Design review of a nanobody against a glutaredoxin family protein

The target was a glutaredoxin family protein, or possibly one domain of it, with this sequence: MPEVKLYSTPTCPYCRMAKDFLEKEGVTFNVIDVSEDVKAAQEMVDKSGQMGVPVMEVENTVIVGFDRETYRKALADAGALPSS

The starting nanobody, numbered sequentially along the chain, was: QVQLVEYGGGSVQAGGYLRLSCVASGSTDSIYFMGWYRQAPGKERELVASINYLGDPSYADSVKGRFTISRDNAKNTVYLQMNSLKPEDTAVYYCAALTRRDLSSPYWGQGTQVTVSS

Predicted complex (target, then binder):
Amino acid sequence: MPEVKLYSTPTCPYCRMAKDFLEKEGVTFNVIDVSEDVKAAQEMVDKSGQMGVPVMEVENTVIVGFDRETYRKALADAGALPSS
Amino acid sequence: QVQLVEYGGGSVQAGGYLRLSCVASGSTDSIYFMGWYRQAPGKERELVASINYLGDPSYADSVKGRFTISRDNAKNTVYLQMNSLKPEDTAVYYCAALTRRDLSSPYWGQGTQVTVSS
């Protein structure tokens, strides 16, 4: 199973939307709270080229922000979406 | 609240150098990241370099080896040393800061123009 990471903070509205989307799609994912872990935040910036959340990583694909169609395509390409 | 003011923009010939600075004021103790974005006309704003509160830098591939970000905690100032400048580096350069309280909404400076002529 491909690993899905969501770099996030508890107070970020788009992070909540991304989390809700992943849950609705039945995706198994890990939430990484970057507000309490500067090493994780630095890793996010190094991989995404962006200082802000949310950032989703699946396999070697990194998506900045939240866009439903972009997320679904990346997850499908990686085999992270459950069969419908 | 955090306020950011950029200094050091200007015009140089290709191969030249400039040093940008960004002075932060206000509630600076909460700053988690500072960095530099740039936006050329008709293009999206892109992150050029960032530095976290522990001093760890990150760079866009297009500037690695040519630009260096650094900070002076005593002056709440972040610097961007830009060497070996190319016409492609022409853009408005914006200082940005993200605070621990809100890592999704940067504070922005007004921007400073950098123009590199061939």
């Amino acid at each position: 199973m491909p690993e899905v990471k969501l770099y996030s903070t508890p107070t970020c509205p788009y992070c909540r939307m991304a989390k809700d989307f992943l849950e609705k799609e039945g995706v198994t994912f890990n939430v990484i709270d970057v507000s309490e872990d500067v090493k994780a935040a630095q890793e996010m910036v190094d991989k995404s080229g962006q200082m802000g959340v949310p950032v989703m990583e699946v396999e070697n694909t990194v998506i900045v922000g939240f866009d439903r169609e972009t997320y679904r395509k990346a997850l499908a390409d990686a085999g992270a979406l459950p069969s419908s | 609240q955090v306020q950011l003011v950029e200094y050091g923009g200007g015009s140089v010939q290709a191969g030249g150098y400039l040093r940008l600075s960004c002075v932060a004021s206000g509630s600076t103790d909460s700053i988690y990241f500072m960095g530099w974005y740039r936006q050329a006309p008709g293009k999206e704003r892109e992150l050029v370099a960032s530095i976290n509160y522990l001093g760890d830098p990150s760079y866009a591939d297009s500037v690695k080896g040519r630009f260096t970000i650094s900070r002076d905690n005593a002056k709440n100032t972040v610097y961007l040393q830009m060497n070996s400048l190319k016409p492609e580096d022409t853009a408005v350069y914006y200082c940005a800061a993200l605070t621990r309280r809100d890592l999704s909404s940067p504070y922005w400076g007004q921007g400073t123009q950098v123009t590199v002529s061939s």

All structures and binding outcomes here were computed, and none was tested by experiment.

Trial 1 made L54W in CDR2 of the starting nanobody, the initial template, and rendered it far less sticky toward the target in the prediction. Leu54 had rested against Val38 on a target helix. The tryptophan variant could not be placed reliably, so its contacts were unknown. An indole ring may simply have been too bulky for this spot, and leucine stayed.

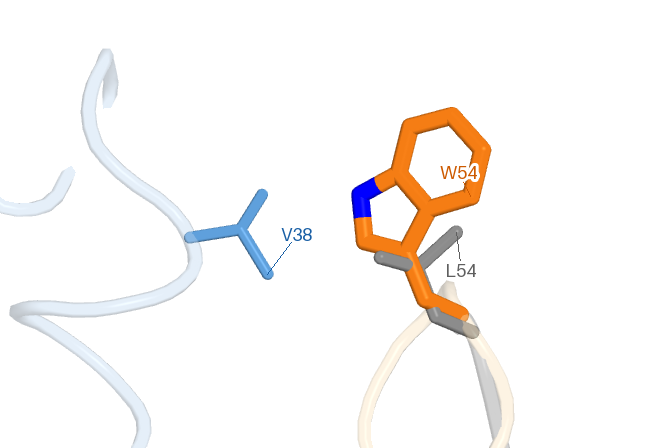
L54W is shown near the target's Val38, with the old side chain in gray, the new one in orange and target residues in blue. The close-ups each come from a single predicted structure, whose polar contacts are dashed; the text follows the consensus of the predictions, so the two can differ.

Trial 2 changed CDR3 by L98A, and the predicted verdict was neutral for binding. Leu98 had lain against Met51 in a target loop, which alanine only grazed. The binder's Tyr37 lost its hydrogen bond to the target's Gln50, and Leu103 left the target's Ser35. Meanwhile, the binder's Tyr32 and Arg100 gained packing with the target's Ala41 and Ser35, respectively. These shifts may have offset one another, and the template was unchanged.

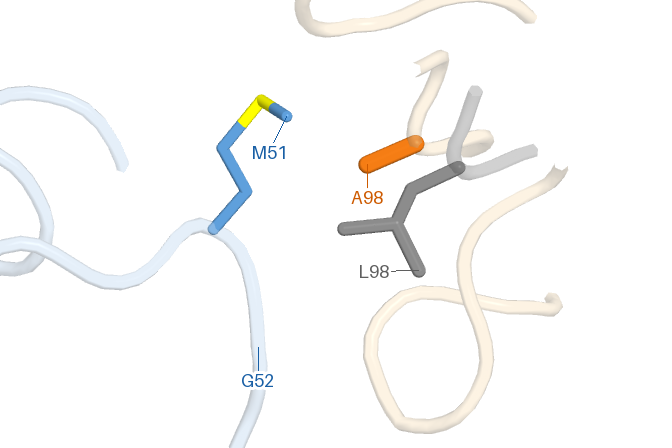
L98A is shown with the target's Met51 and Gly52.

In trial 3, the Y53I variant was predicted to bind about as tightly as the template. Isoleucine took over the contact that this CDR2 tyrosine had made with the target's Val38, suggesting that an aromatic ring was not required there. Elsewhere, the binder's Tyr37 and Ser104 drew away from the target's Met51 and Cys12, respectively, at no evident net cost. The mutation was not kept.

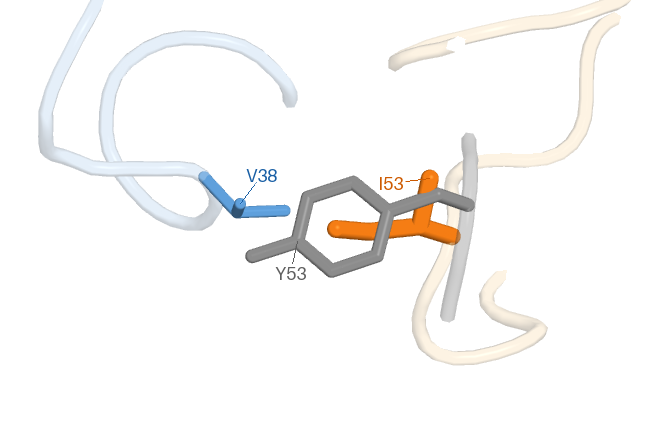
Y53I is shown beside the target's Val38.

Trial 4 tested Y53F, which, per the model, probably left recognition of the target intact. Phenylalanine met the target's Val38 as tyrosine had, so the hydroxyl appeared dispensable. Together with the isoleucine result, this suggested that the position mainly offered a nonpolar surface to the valine. Tyr53 remained in the template.

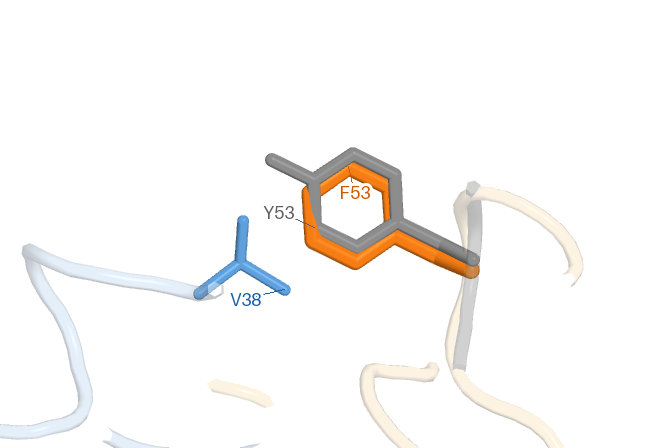
Y53F is shown beside the target's Val38.

Trial 5 introduced A96V at the base of CDR3 and left the modelled binder no more or less sticky. Alanine had scarcely reached the target's Met51, while the larger valine made proper contact. However, the binder's Tyr37 lost its packing with that same methionine. One nonpolar contact seemed to have been traded for another, and the template kept alanine.

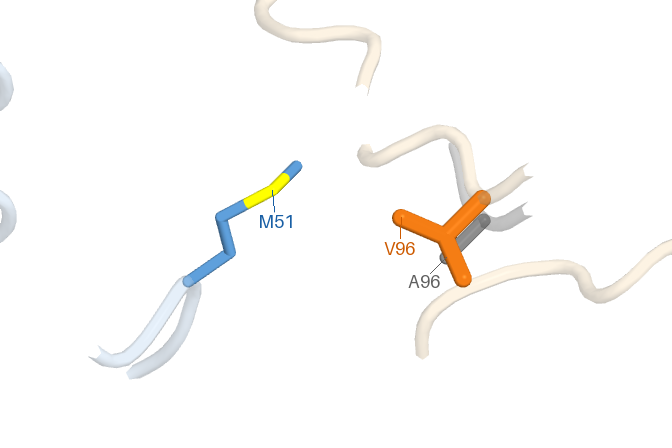
A96V is shown next to the target's Met51.

The change in trial 6 was L103Y in CDR3, with a computed verdict of neutral. Leu103 had touched the target's Thr9, Val34 and Ser35, and its backbone had hydrogen-bonded to that of the target's Val53. Tyrosine retained Thr9 and Val34, gave up Ser35, and spread over Met44, Met51, Gly52 and Val53. The backbone pairing with Val53 gave way to a hydrogen bond with the Met51 backbone. The wider footprint may only have made up for what was lost, and it was not adopted.

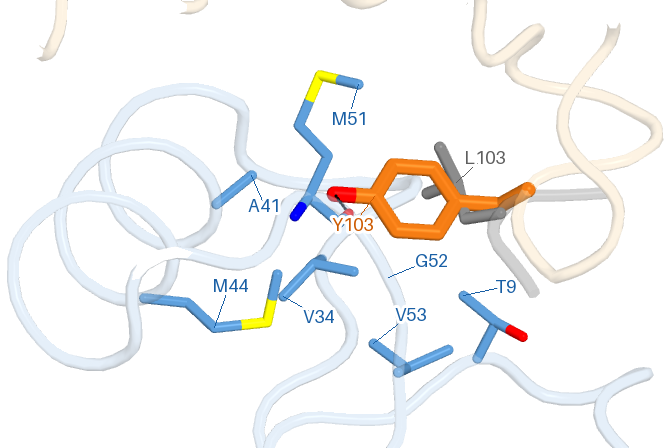
L103Y is shown among the target's Thr9, Val34, Met44, Met51, Gly52 and Val53.

In trial 7, the CDR2 variant S50A+N52G was predicted to bind less tightly than the template. Ser50 had contacted the target's Met51, while Asn52 had leaned on the target's Val38 and hydrogen-bonded to its Gln42. No dependable binding arrangement emerged for the variant. Glycine could not have supplied the asparagine's side-chain interactions and may have loosened the loop, but the two mutations were not separated. Both were dropped.

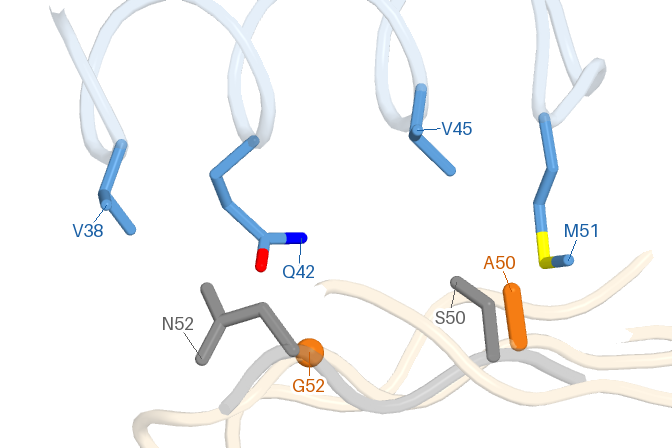
S50A+N52G is shown with the target's Val38, Gln42, Val45 and Met51.

Trial 8 combined F33G+G35L in CDR1, which, according to the model, probably impaired recognition severely. Phe33 had covered a largely nonpolar patch formed by the target's Ala41, Gln42, Val45 and Met51, and Gly35 had sat at the fringe of Met51. The variant's position on the target was uncertain. Removing the ring could have exposed that patch, and leucine could have crowded a space that glycine had left free. Neither mutation entered the template.

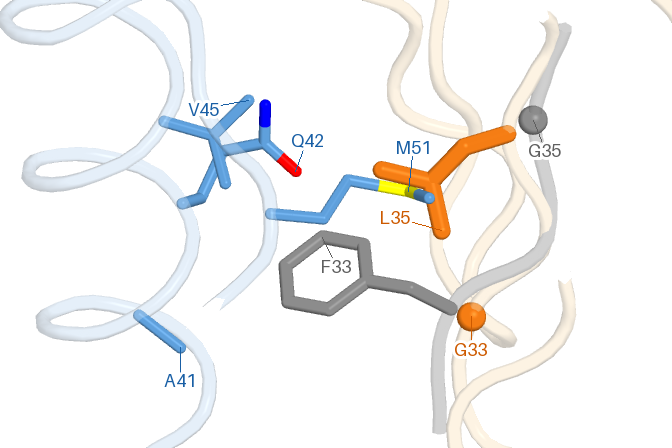
F33G+G35L is overlaid on the template's pose, with the target's Ala41, Gln42, Val45 and Met51.

Trial 9 paired F33Y+S58I and made the binder much less sticky in the prediction. Tyrosine added a hydroxyl to the ring facing the target's Ala41, Val45 and Met51. Isoleucine removed the hydroxyl through which Ser58, in CDR2, had hydrogen-bonded to the target's Asp46. Either a polar group in nonpolar surroundings or a carboxylate deprived of its partner could have been costly. With no trustworthy complex to inspect, the cause stayed open, and the pair was set aside.

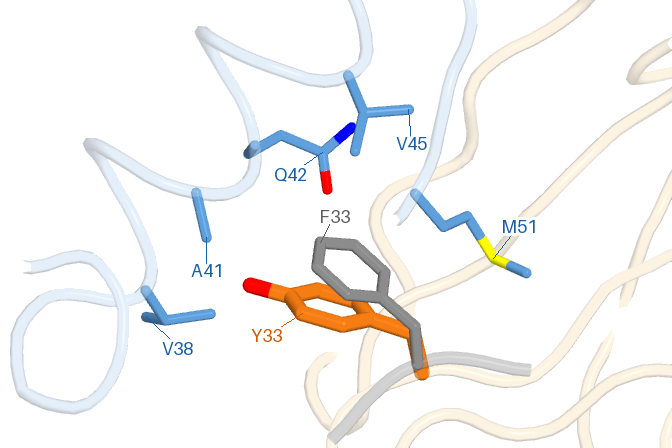
F33Y is overlaid on the template's pose, with the target's Val38, Ala41, Gln42, Val45 and Met51.

For trial 10, the change was S58R+S104F and the predicted verdict was destabilizing for binding. Ser58 had bonded to the target's Asp46, and Ser104 in CDR3 had nestled against the target's Cys12. Arginine can pair with aspartate in principle, but the variant gave no credible pose to support such a salt bridge. Either large replacement might have been a poor fit where serine had sat, and the template kept both serines.

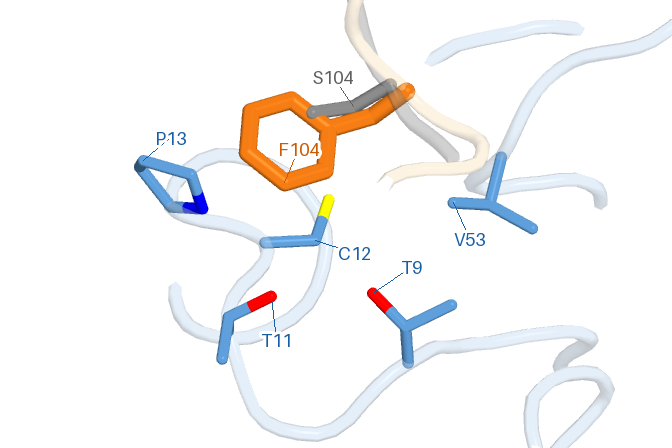
S104F is shown near the target's Thr9, Thr11, Cys12, Pro13 and Val53.

In trial 11, the S50Q+R101K variant was expected to bind less tightly than the template. Glutamine put a flexible polar side chain where Ser50 had met the target's Met51. Lysine preserved the charge of Arg101, a CDR3 residue that had only brushed the target's Thr11. The variant was not placed with confidence, and the earlier contacts did not explain the decline. It was discarded.

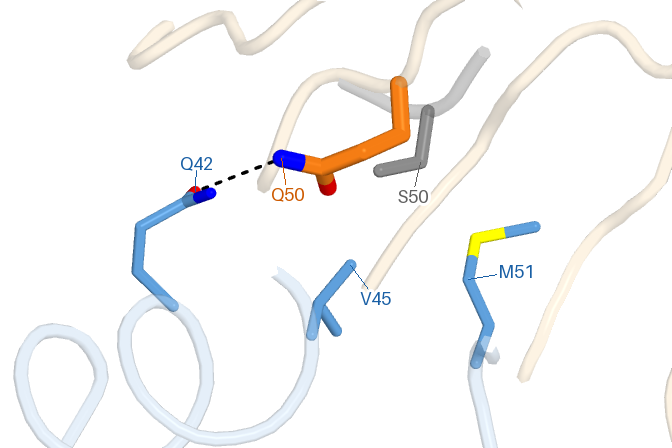
S50Q is shown with the target's Gln42, Val45 and Met51.

Trial 12 tested F33Y+N52S, which, per the model, probably did serious harm to recognition. The binder's Phe33 and Asn52 had both engaged the target helix bearing Val38 and Gln42, and the shorter serine may have been unable to keep the hydrogen bond to Gln42. The variant's own contacts could not be established. Tyr33 had now appeared in two sharply poorer designs, which made it suspect, though it was never tested alone. The template stood.

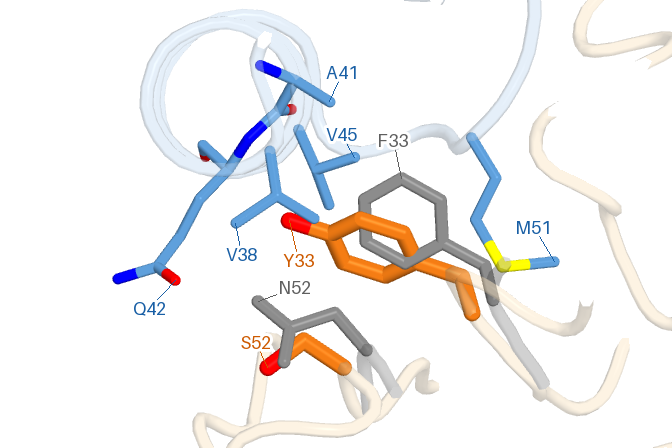
F33Y+N52S is shown with the target's Val38, Ala41, Gln42, Val45 and Met51.

Trial 13 brought together F33M+S50Y and rendered the binder stickier toward the target in the prediction. Met33 kept the phenylalanine's contacts with the target's Ala41 and Met51 but gave up Gln42 and Val45. Tyr50 reached much farther than serine, lying across the target's Gln42, Val45, Asp46 and Met51 and hydrogen-bonding to Asp46 and the Gln42 backbone. Its ring suited the nonpolar patch, and its hydroxyl suited the polar edge. The flexible methionine may have made room for it, although neither mutation could be credited alone.

Around this pair, the binder's Tyr37 moved its hydrogen bond from the target's Gln50 to the Gly49 backbone, and the binder's Pro106 came against Met51. The binder's Tyr32 and Leu47 lost packing with the target's Ser35 and Gln50, respectively. F33M+S50Y became the new template.

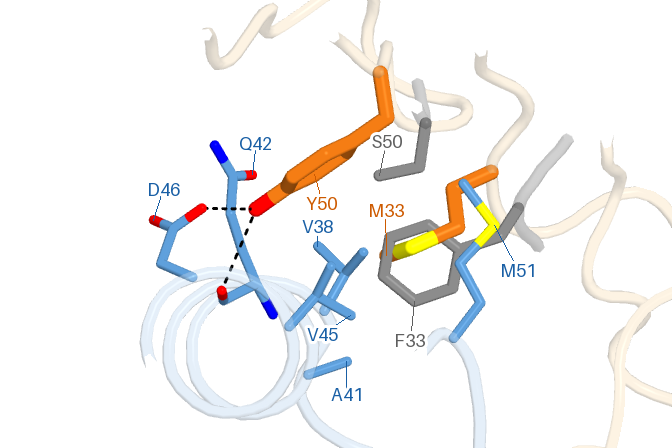
F33M+S50Y is shown with the target's Ala41, Gln42, Val45, Asp46 and Met51.

Trial 14 changed that template by L54F+S58K, and the computed verdict was strongly destabilizing for binding. Leu54 was by then only marginally in contact with the target's Val38, while Ser58 still bonded to the target's Asp46. No convincing pose was found. The result echoed the earlier setbacks with an aromatic residue at position 54 and a long basic one at position 58, so either could have been responsible. Neither was retained.

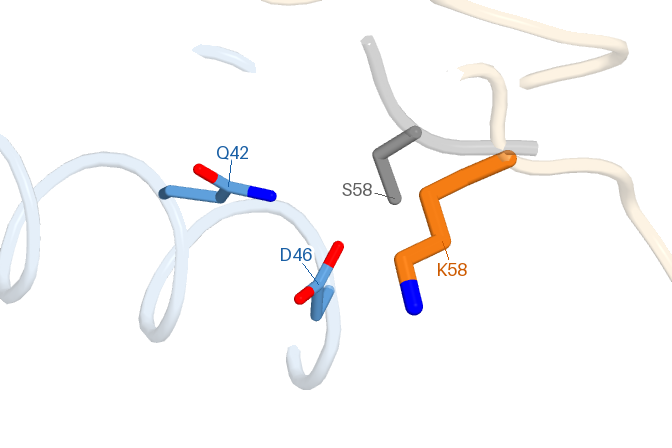
S58K is shown near the target's Gln42 and Asp46.

In trial 15, the P106F variant was predicted to bind far less tightly than the template. Pro106 in CDR3 had sat against the target's Met51. Phenylalanine is often a good partner for methionine, but this variant had no well-defined placement. Its ring may have been too large for a site already ringed by other binder residues, and the mutation was rejected.

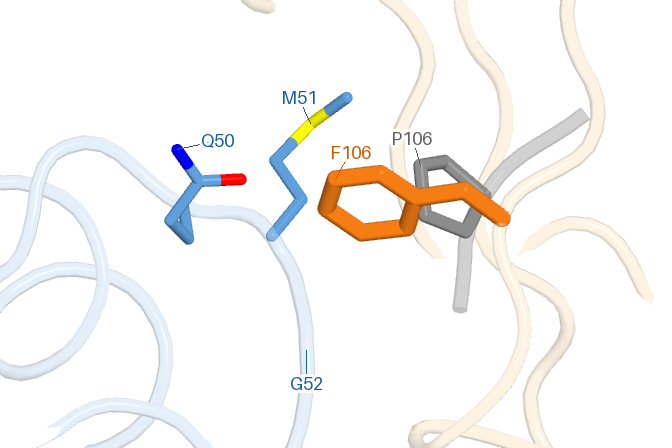
P106F is shown with the target's Gln50, Met51 and Gly52.

Trial 16 made L103I, which, by the model's account, probably impaired recognition greatly. In this template, Leu103 had contacted the target's Thr9 and Ser35 and paired backbone to backbone with its Val53. Isoleucine touched Thr9 and Val34 but lost Ser35 and the backbone bond. Branching close to the main chain may have disturbed the loop. Tyrosine had also lost that bond on the earlier template, but had found another with the target's Met51 backbone, whereas isoleucine found no substitute. Leucine stayed.

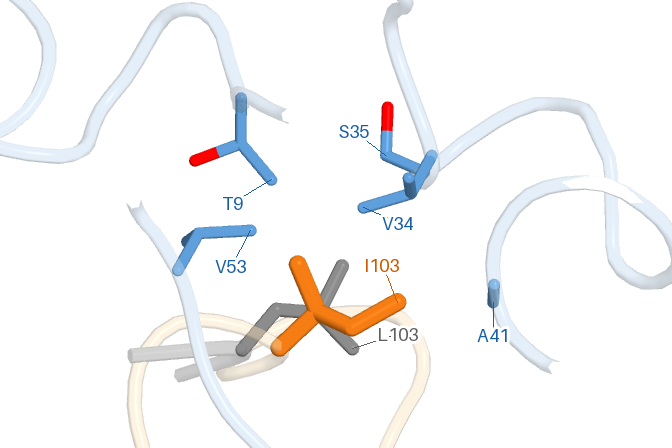
L103I is shown among the target's Thr9, Val34, Ser35, Ala41 and Val53.

Trial 17 introduced P106N and made the modelled binder stickier. Where proline had only packed with the target's Met51, asparagine hydrogen-bonded to its backbone. A compact polar residue thus seemed to suit this loop, where a bulky aromatic had not. The binder's Leu47 and Ser104 also gained contact with the target's Met51 and Val53, respectively. These gains apparently outweighed the loss of hydrogen bonds from the binder's Tyr32 and Tyr37 to the target's Val38 and Gly49 backbones, and of Tyr37's packing with Met51. P106N joined the template.

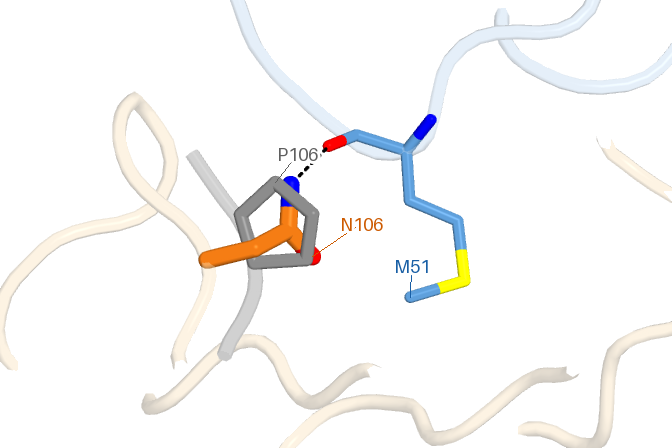
P106N is shown beside the target's Met51.

The change in trial 18 was G35K+Y50H, and the predicted verdict was strongly destabilizing. Lysine put a long, charged side chain in place of a glycine at the edge of the target's Met51. Histidine shortened the residue that had spanned the target's Gln42, Val45 and Met51 and bonded to Asp46 and the Gln42 backbone. The variant could not be positioned reliably. Crowding or burial of the lysine and loss of the tyrosine's reach were both plausible causes, and the template was left as it was.

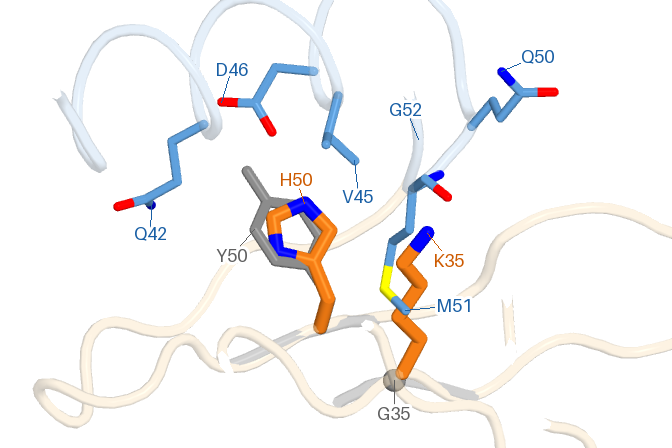
G35K+Y50H is overlaid on the template's pose, with the target's Gln42, Val45, Asp46, Gln50, Met51 and Gly52.

The best design overall carried F33M+S50Y+P106N. It was predicted to bind far better than the starting nanobody, with moderate confidence in the modelled interface. Its sequence was: QVQLVEYGGGSVQAGGYLRLSCVASGSTDSIYMMGWYRQAPGKERELVAYINYLGDPSYADSVKGRFTISRDNAKNTVYLQMNSLKPEDTAVYYCAALTRRDLSSNYWGQGTQVTVSS

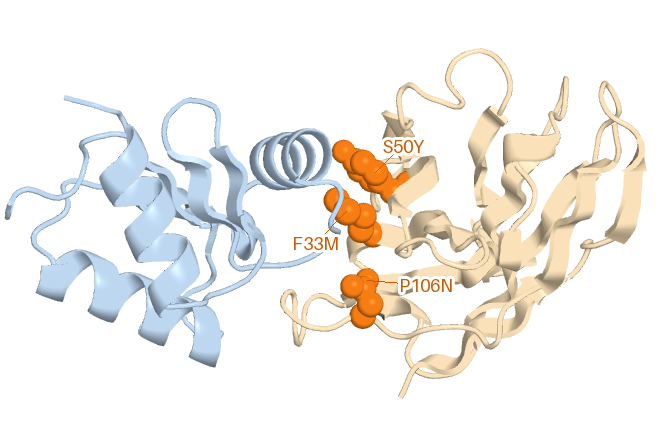
The final complex is shown with the target in pale blue, the binder in pale orange and the side chains that differ from the start as orange spheres.

The predictions favored a binder that enclosed the target's Met51 and covered the neighboring helix face from Val38 to Asp46. The binder's Met33, Leu47, Tyr50 and Leu98 surrounded the methionine, while Tyr37 and a small polar residue, Asn106, bonded to its backbone. Along the helix, the preferred combination was a flexible nonpolar side chain at binder position 33 and tyrosine at 50, with Asn52 and Ser58 as short hydrogen-bonding partners for the target's Gln42 and Asp46. Leu103 tied CDR3 to the target's Val53 backbone. On the starting design, position 53 accepted either aliphatic or aromatic cover for the target's Val38, and A96V, L98A and L103Y made little difference.

The clearest things to avoid in the predictions were tryptophan at binder position 54, phenylalanine at 106 and isoleucine at 103, each tested alone. Paired mutations argued more tentatively against glycine or tyrosine at 33, large residues at 35 or 104, shortening Asn52 or Tyr50, and replacing Ser58, even with a charge complementary to the target's Asp46.